The target is a MerR-family DNA-binding transcriptional regulator from Actinomycetes.

Target sequence: MSTHHLLIEQIADEIAEGRREPPTPDEVGVYADDLPDVSDLSIGAAAQMIGIEATTVRYYEDAGLLSVPRRGNGHRSFDRDALGELLFVHRMRLSGLPVRDIARLQTLLRRDTAEAQRDARELLEAHALEVRRQIAQLQISLAITEHKTDYLAPLDSHHLTQGEQP

Starting minibinder sequence: SLRERLHKVVKELLEEIIGPNIEQFDKIVAIYDELSDEDVSEEKVRAAARELKARIADLDDPELRDRALRAVDAAE

Predicted structure:
């Protein structure tokens, strides 16, 4: 099971509670070289290794995001390359990229031209900007909430002396 | 069939889900997978439609939520 897949979920509570700083891109990086050299994994084994449901893996295949080899008996056979594709698709979903954009990103990356690589970078940069806008909105919401919390903080145990009493 | 129409609605919805709705994504994928079974009963298809509407109501995107609910209603 890939520890990088689980890291984001496991540390979210720590970040929210202020016990950990948000990770940098380098700290969440996962490379194909980190994957085990496997062959002939079933869909259930591949799903378990990535840490997702087999139903999600089937969906990615039906959506055209994966091309999984079949054995002579018709069963799926995940090798290292197929597992790498699965990991890539799943990490893009974890980033919040919609399936439609994942499909476009894969198409651009397969073309291996300077123009396609530029377009792929622009797609990812636009997504990062959208995520930053969402973070900013949540930060404003948090500030409003904390202002109200501070304003309403009761002093019912020790602080009933108000200088502005009528 | 109702199954086929709903299956298409769910597929198109999954292509548009964005942001940190990972839990809702997985729940909607489960509905997609159930509707992929050509032998699923009509009773289960109708139950899936009700579940789908519930998952759509929980989406954080008002415009997507409204469009998706209309698409389910049109499929029914």
């Amino acid at each position: 099971m890939s520890t990088h897949h689980l890291l984001i979920e496991q540390i979210a509570d720590e970040i929210a509670e202020g016990r950990r700083e948000p990770p940098t891109p380098d700290e969440v990086g996962v490379y194909a070289d980190d994957l085990p050299d496997v062959s002939d994994l079933s869909i259930g084994a591949a799903a378990q290794m990535i840490g997702i449901e087999a139903t999600t893996v089937r969906y990615y295949e039906d959506a055209g995001l994966l091309s999984v080899p079949r054995r002579g008996n018709g069963h799926r056979s995940f090798d290292r390359d197929a597992l790498g594709e699965l990991l890539f698709v799943h990490r893009m979903r974890l980033s919040g990229l919609p399936v439609r954009d994942i499909a476009r990103l894969q198409t651009l990356l397969r073309r291996d031209t300077a123009e396609a690589q530029r377009d792929a970078r622009e797609l990812l940069e636009a997504h990062a900007l959208e995520v930053r806008r969402q973070i900013a909105q949540l930060q404003i919401s948090l500030a409003i909430t904390e202002h109200k919390t501070d304003y309403l903080a009761p002093l019912d145990s020790h602080h009933l002396t108000q200088g502005e009493q009528p | 069939s109702l199954r086929e129409r709903l299956h298409k609605v769910v597929k198109e919805l999954l292509e548009e889900i964005i942001g940190p709705n990972i839990e809702q994504f997985d729940k909607i994928v489960a509905i997609y997978d159930e509707l992929s079974d050509e032998d699923v009963s009509e009773e289960k298809v109708r139950a899936a439609a009700r579940e789908l509407k519930a998952r759509i109501a929980d989406l954080d995107d008002p415009e997507l939520r409204d469009r998706a609910l209309r698409a389910v209603d049109a499929a029914e």

Every structure and outcome here is a prediction, with no affinity measurement behind it.

Problem: What happens if the starting binder changes D to F at position 33, in helix 2, and A to E at position 54, in helix 3?

Solution: Predicted binding is improved, and this mutant becomes the working design. D33 touches target T55 and forms a salt bridge with R58, whereas F33 lies against R58 and Y59. An aromatic ring plausibly suits these broad side chains. Position 54 makes no lasting target contact, though its contribution cannot be separated out.

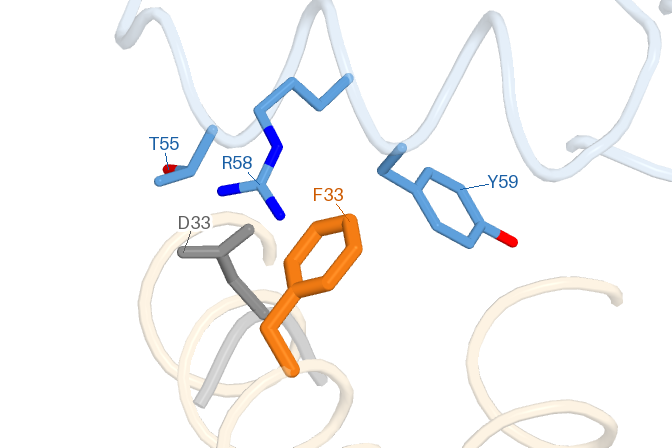
D to F at position 33 beside target T55, R58 and Y59, with the old side chain gray, the new one orange and target residues blue. Only one of the repeated predictions is pictured each time, with dashes for its possible hydrogen bonds; the description keeps to bonds found in a majority of the models.

Problem: How does the binder fare with R to K at position 5, in helix 1, and E to A at position 51, in helix 3?

Solution: It comes out behind in the prediction, so the working design stands. Neither position steadily touches the target before or after, and the contacts leave the result unexplained.

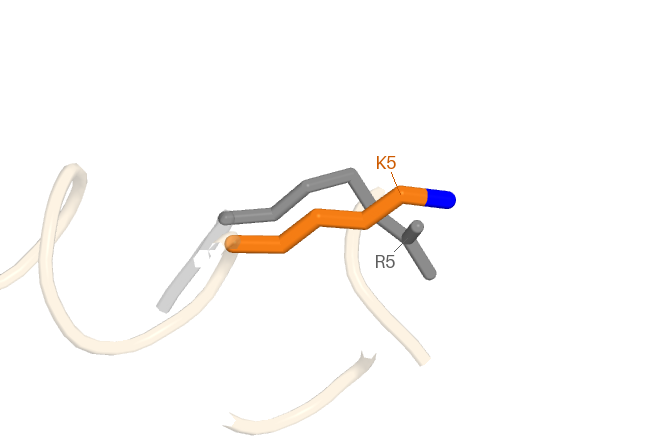
R to K at position 5, with no target residue near enough to draw.

Problem: What about E to F at position 16, in helix 1, with I to D at position 22, in helix 2?

Solution: Predicted binding is greatly reduced, and both substitutions are dropped. In the working design, E16 pairs with target R100, while I22 nestles against target H5, H90, R93 and L94. The mutant cannot be placed reliably on the target. Losing a salt bridge and putting a charge where a hydrophobic side chain packed are both possible causes.

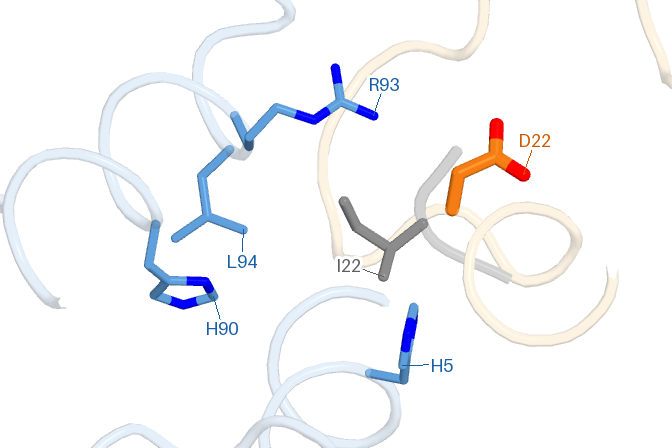
I to D at position 22, with target H5, H90, R93 and L94.

Problem: What follows from K to R at position 11, in helix 1, and D to T at position 26, in helix 2?

Solution: The pair is computed to be strongly unfavorable and is discarded. D26 hydrogen-bonds to target T56, but T26 only grazes E53 and T56. Position 11 has no stable contact in either form, making the missing bond the likelier explanation.

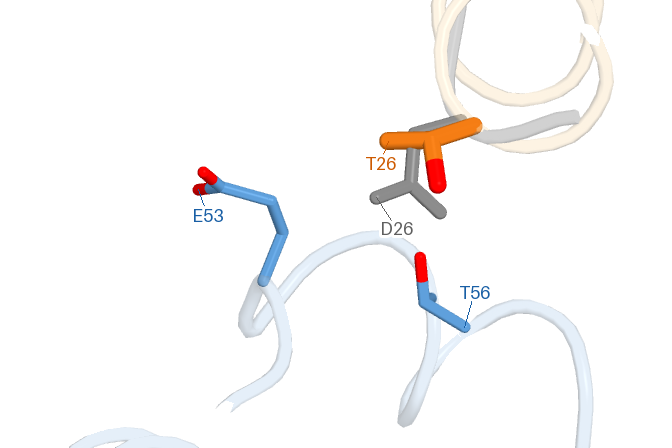
D to T at position 26, near target E53 and T56.

Problem: Suppose we change E to R at position 15, in helix 1, and F to W at position 33. What results?

Solution: This mutant comes out ahead in the prediction and becomes the working design. Position 15 keeps its backbone hydrogen bond to target R100, trading a salt bridge for packing. W33 still rests on target R58 and Y59, reaches D62, and hydrogen-bonds to the T55 backbone, which a phenylalanine ring cannot do. Either substitution could supply the gain.

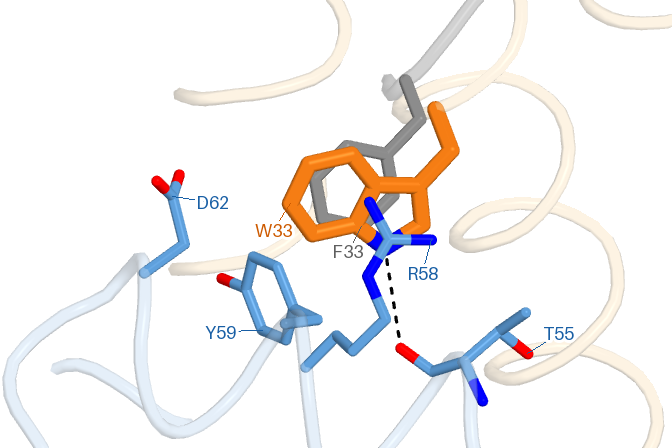
F to W at position 33, with target T55, R58, Y59 and D62.

Problem: Where do D to N at position 26 and W to F at position 33 leave us?

Solution: Predicted binding is essentially unchanged, and the working design stays. N26 preserves the bond to target T56 and adds contact with E53. F33 gives up the bond to target T55; binder V29 also loses T55, and binder Y32 its bond to target D62. Gains may offset losses, or these particular losses may matter little.

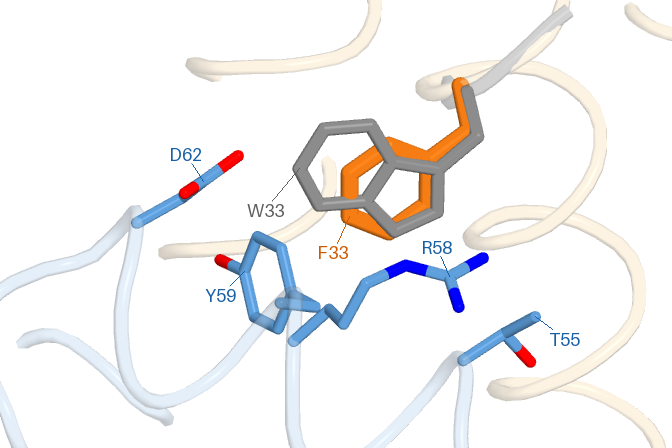
W to F at position 33, beside target T55, R58, Y59 and D62.

Problem: Within helix 2, what do I to R at position 22 and D to F at position 26 do?

Solution: They sharply reduce predicted binding, and neither is kept. R22 gains a salt bridge to target E9 but leaves H90 and R93. F26 meets target T56, H90 and L94 without the T56 hydrogen bond. Binder F25 and V29 also lose target Y60 and T55, respectively. The new contacts apparently cannot replace the original fit.

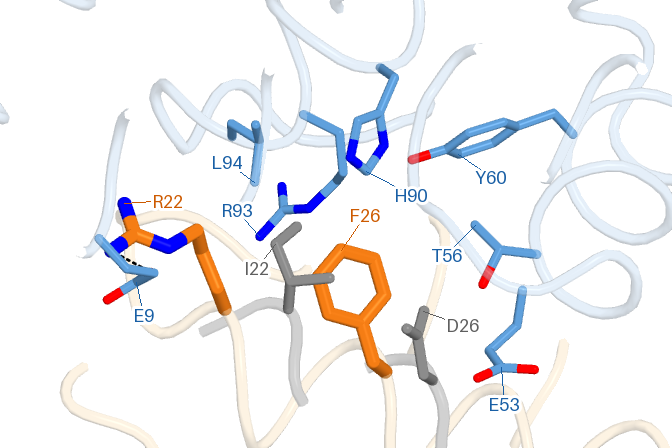
I to R at position 22 and D to F at position 26, among target E9, E53, T56, Y60, H90, R93 and L94.

Problem: In helix 1, how do R to S at position 15 and E to Y at position 16 compare?

Solution: The mutant falls far behind in the prediction and is set aside. S15 retains the backbone bond to target R100 but loses the packing, while Y16 touches R100 without a salt bridge. Binder I22 also slips off target R93. A looser hold on R100 is a reasonable reading.

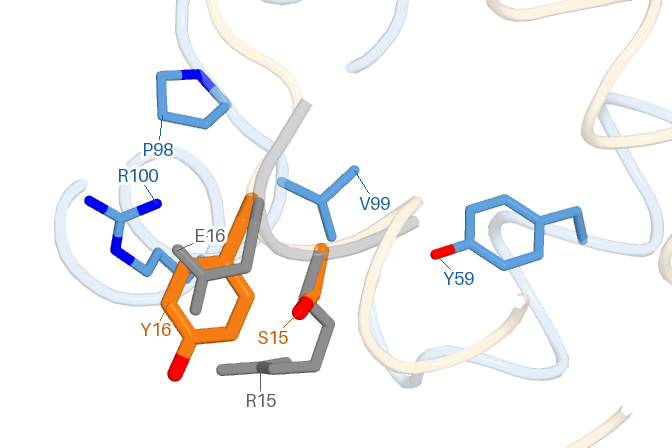
R to S at position 15 and E to Y at position 16, with target Y59, P98, V99 and R100.

Problem: What do you expect from D to E at position 26 and D to S at position 60, in a loop?

Solution: The combination is computed to be favorable, and both substitutions enter the working design. One carbon longer, E26 keeps the bond to target T56 and adds one to the E53 backbone, packing against both despite E53's like charge. Binder P20 gains target L94, while V29 loses target T55. Extra reach may explain the gain, although position 60, with no steady contact, changes too.

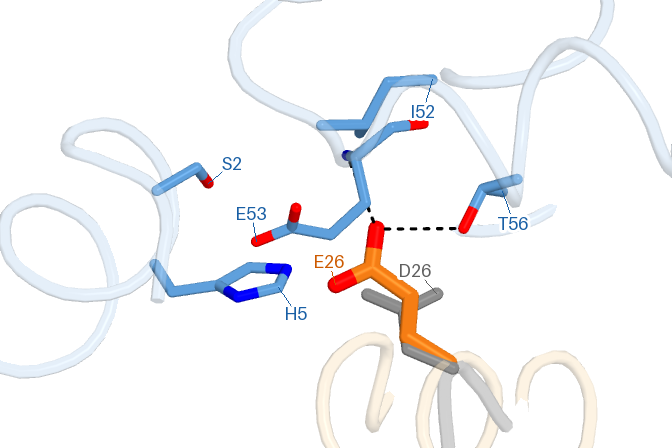
D to E at position 26, near target S2, H5, I52, E53 and T56.

Problem: What comes of K to L at position 11 with I to T at position 22?

Solution: Predicted binding drops steeply, so neither is adopted. Position 11 just brushes target Y59 either way. Smaller and more polar, T22 only skims target H90 and L94, where I22 packed against these and R93. Binder E26 also loses its hold on target T56. Position 22 seems to need hydrophobic bulk.

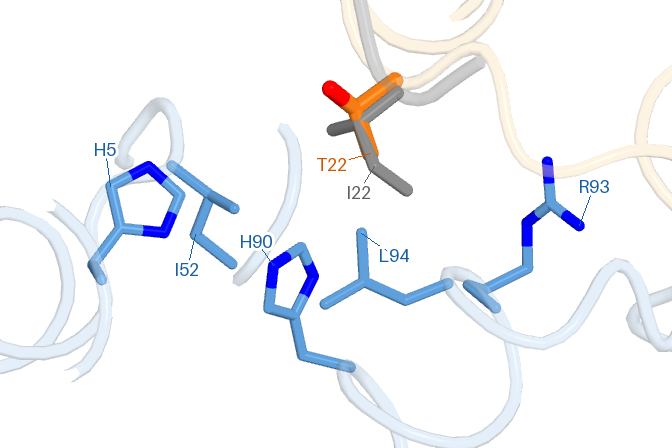
I to T at position 22, with target H5, I52, H90, R93 and L94.

Problem: How about L to Y at position 14, in helix 1, and E to L at position 23, in helix 2?

Solution: This pair is computed to be highly unfavorable and is left out. Beforehand, L14 leans on target Y59, and E23 touches target H5 near the like-charged E9. Afterward, no dependable bound arrangement emerges. Tyrosine might crowd Y59, but the cause remains unresolved.

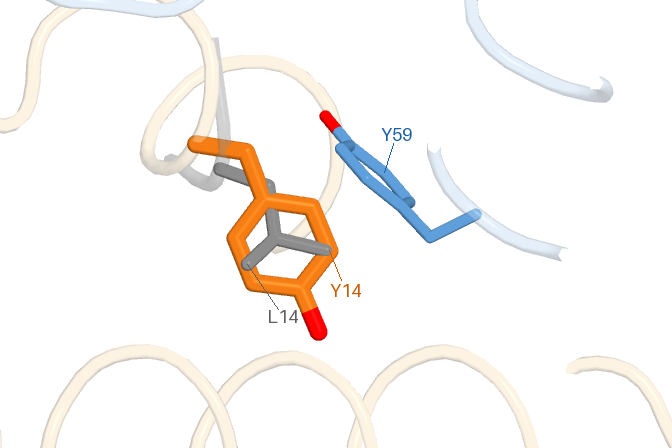
L to Y at position 14, beside target Y59.

Problem: What is the effect of R to L at position 15 and G to T at position 19, in the loop after helix 1?

Solution: Predicted binding is much reduced, and the working design holds. L15 packs against target V99 and R100 but loses the backbone bond to V99. T19 keeps a bond to target R93 but loses the one to G96, and binder P20 leaves target L94. Glycine may permit a loop shape that threonine resists.

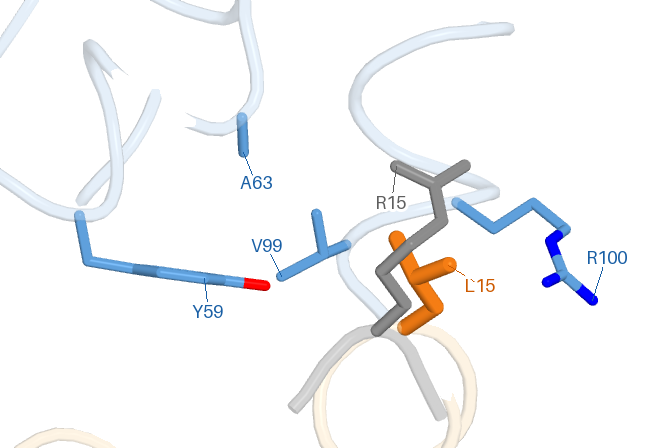
R to L at position 15, with target Y59, A63, V99 and R100.

Problem: What if we combine E to S at position 16 with F to R at position 25, in helix 2?

Solution: The mutant lands far behind in the prediction and is rejected. It has no trustworthy modelled placement. The substitutions remove the salt bridge to target R100 and a ring seated among target T56, Y59, Y60, R93 and V99. Arginine probably suits that largely nonpolar site poorly, though either change could be responsible.

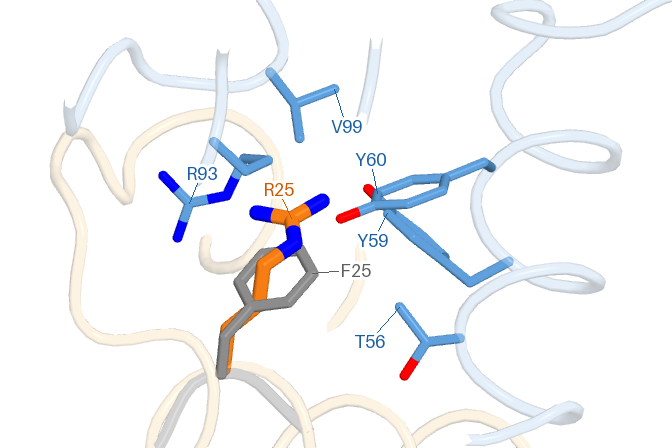
F to R at position 25, overlaid on the working design's pose, with target T56, Y59, Y60, R93 and V99.

Problem: How do W to Y at position 33 and R to E at position 67, in helix 4, turn out?

Solution: Predicted binding is about the same, and neither is carried forward. Y33 still covers target R58 and Y59 and bonds to the Y59 backbone, giving up T55 and D62. Binder V29 regains target T55, and position 67 stays without steady contact. Position 33 appears to accept several aromatic rings.

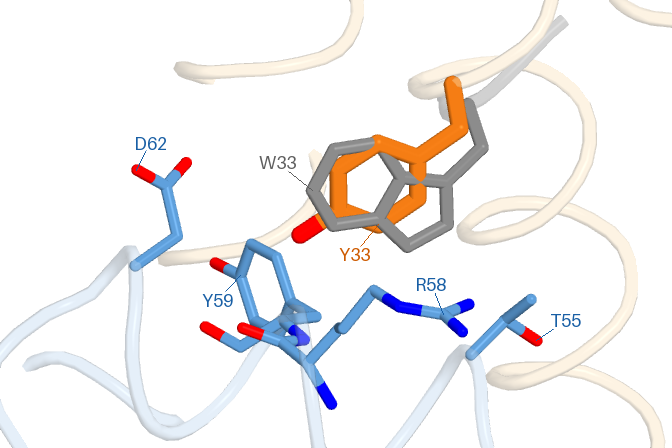
W to Y at position 33, near target T55, R58, Y59 and D62.

Problem: What happens with G to L at position 19 and Y to H at position 32, in helix 2?

Solution: Predicted binding is heavily reduced, and the mutant is discarded. L19 keeps the backbone bond to target G96 and packs against G96 and Q134, but loses the R93 bond. H32 retains target Y59 but loses D62. Binder I18 gains target H127, P20 shifts from target L94 to R93, I22 loses R93, and E16's salt bridge breaks. This suggests a disruptive rearrangement, attributable to either substitution.

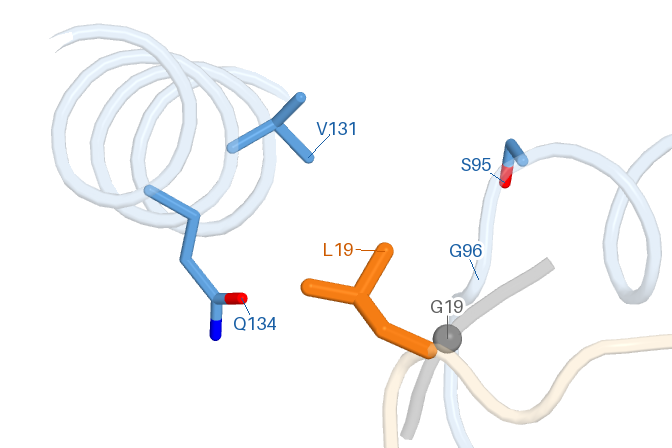
G to L at position 19, with target S95, G96, V131 and Q134.

The best design overall carries E to R at position 15, D to E at 26, D to W at 33, A to E at 54 and D to S at 60. It comes out far ahead of the start in the prediction.

Final sequence: SLRERLHKVVKELLREIIGPNIEQFEKIVAIYWELSDEDVSEEKVRAAARELKERIADLSDPELRDRALRAVDAAE

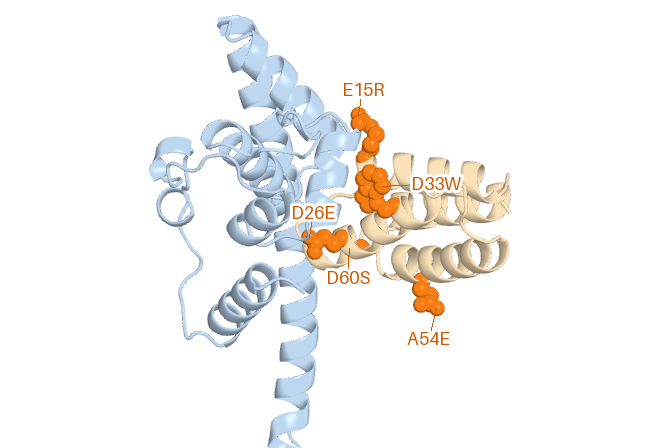
The final complex, with the target pale blue, the binder pale orange and side chains that differ from the start as orange spheres.

Against this target, the predictions favor an interface built from the end of helix 1, the following loop and helix 2. Binder L14, F25, V29 and Y32 gather around target Y59, joined by an aromatic ring at position 33, while hydrophobic I22 covers target H90, R93 and L94. Position 26 favors a side chain that hydrogen-bonds to target T56, with glutamate also reaching the E53 backbone. Long R15 and acidic E16 hold target R100, and G19 lays the binder's backbone against target R93 and G96.

The predictions disfavor polar or charged replacements at 22 and 25, added bulk at 14 and 19, and loss of the acid at 16 or the hydrogen bond at 26. Because every mutant carries two substitutions, these single-position preferences remain inferences.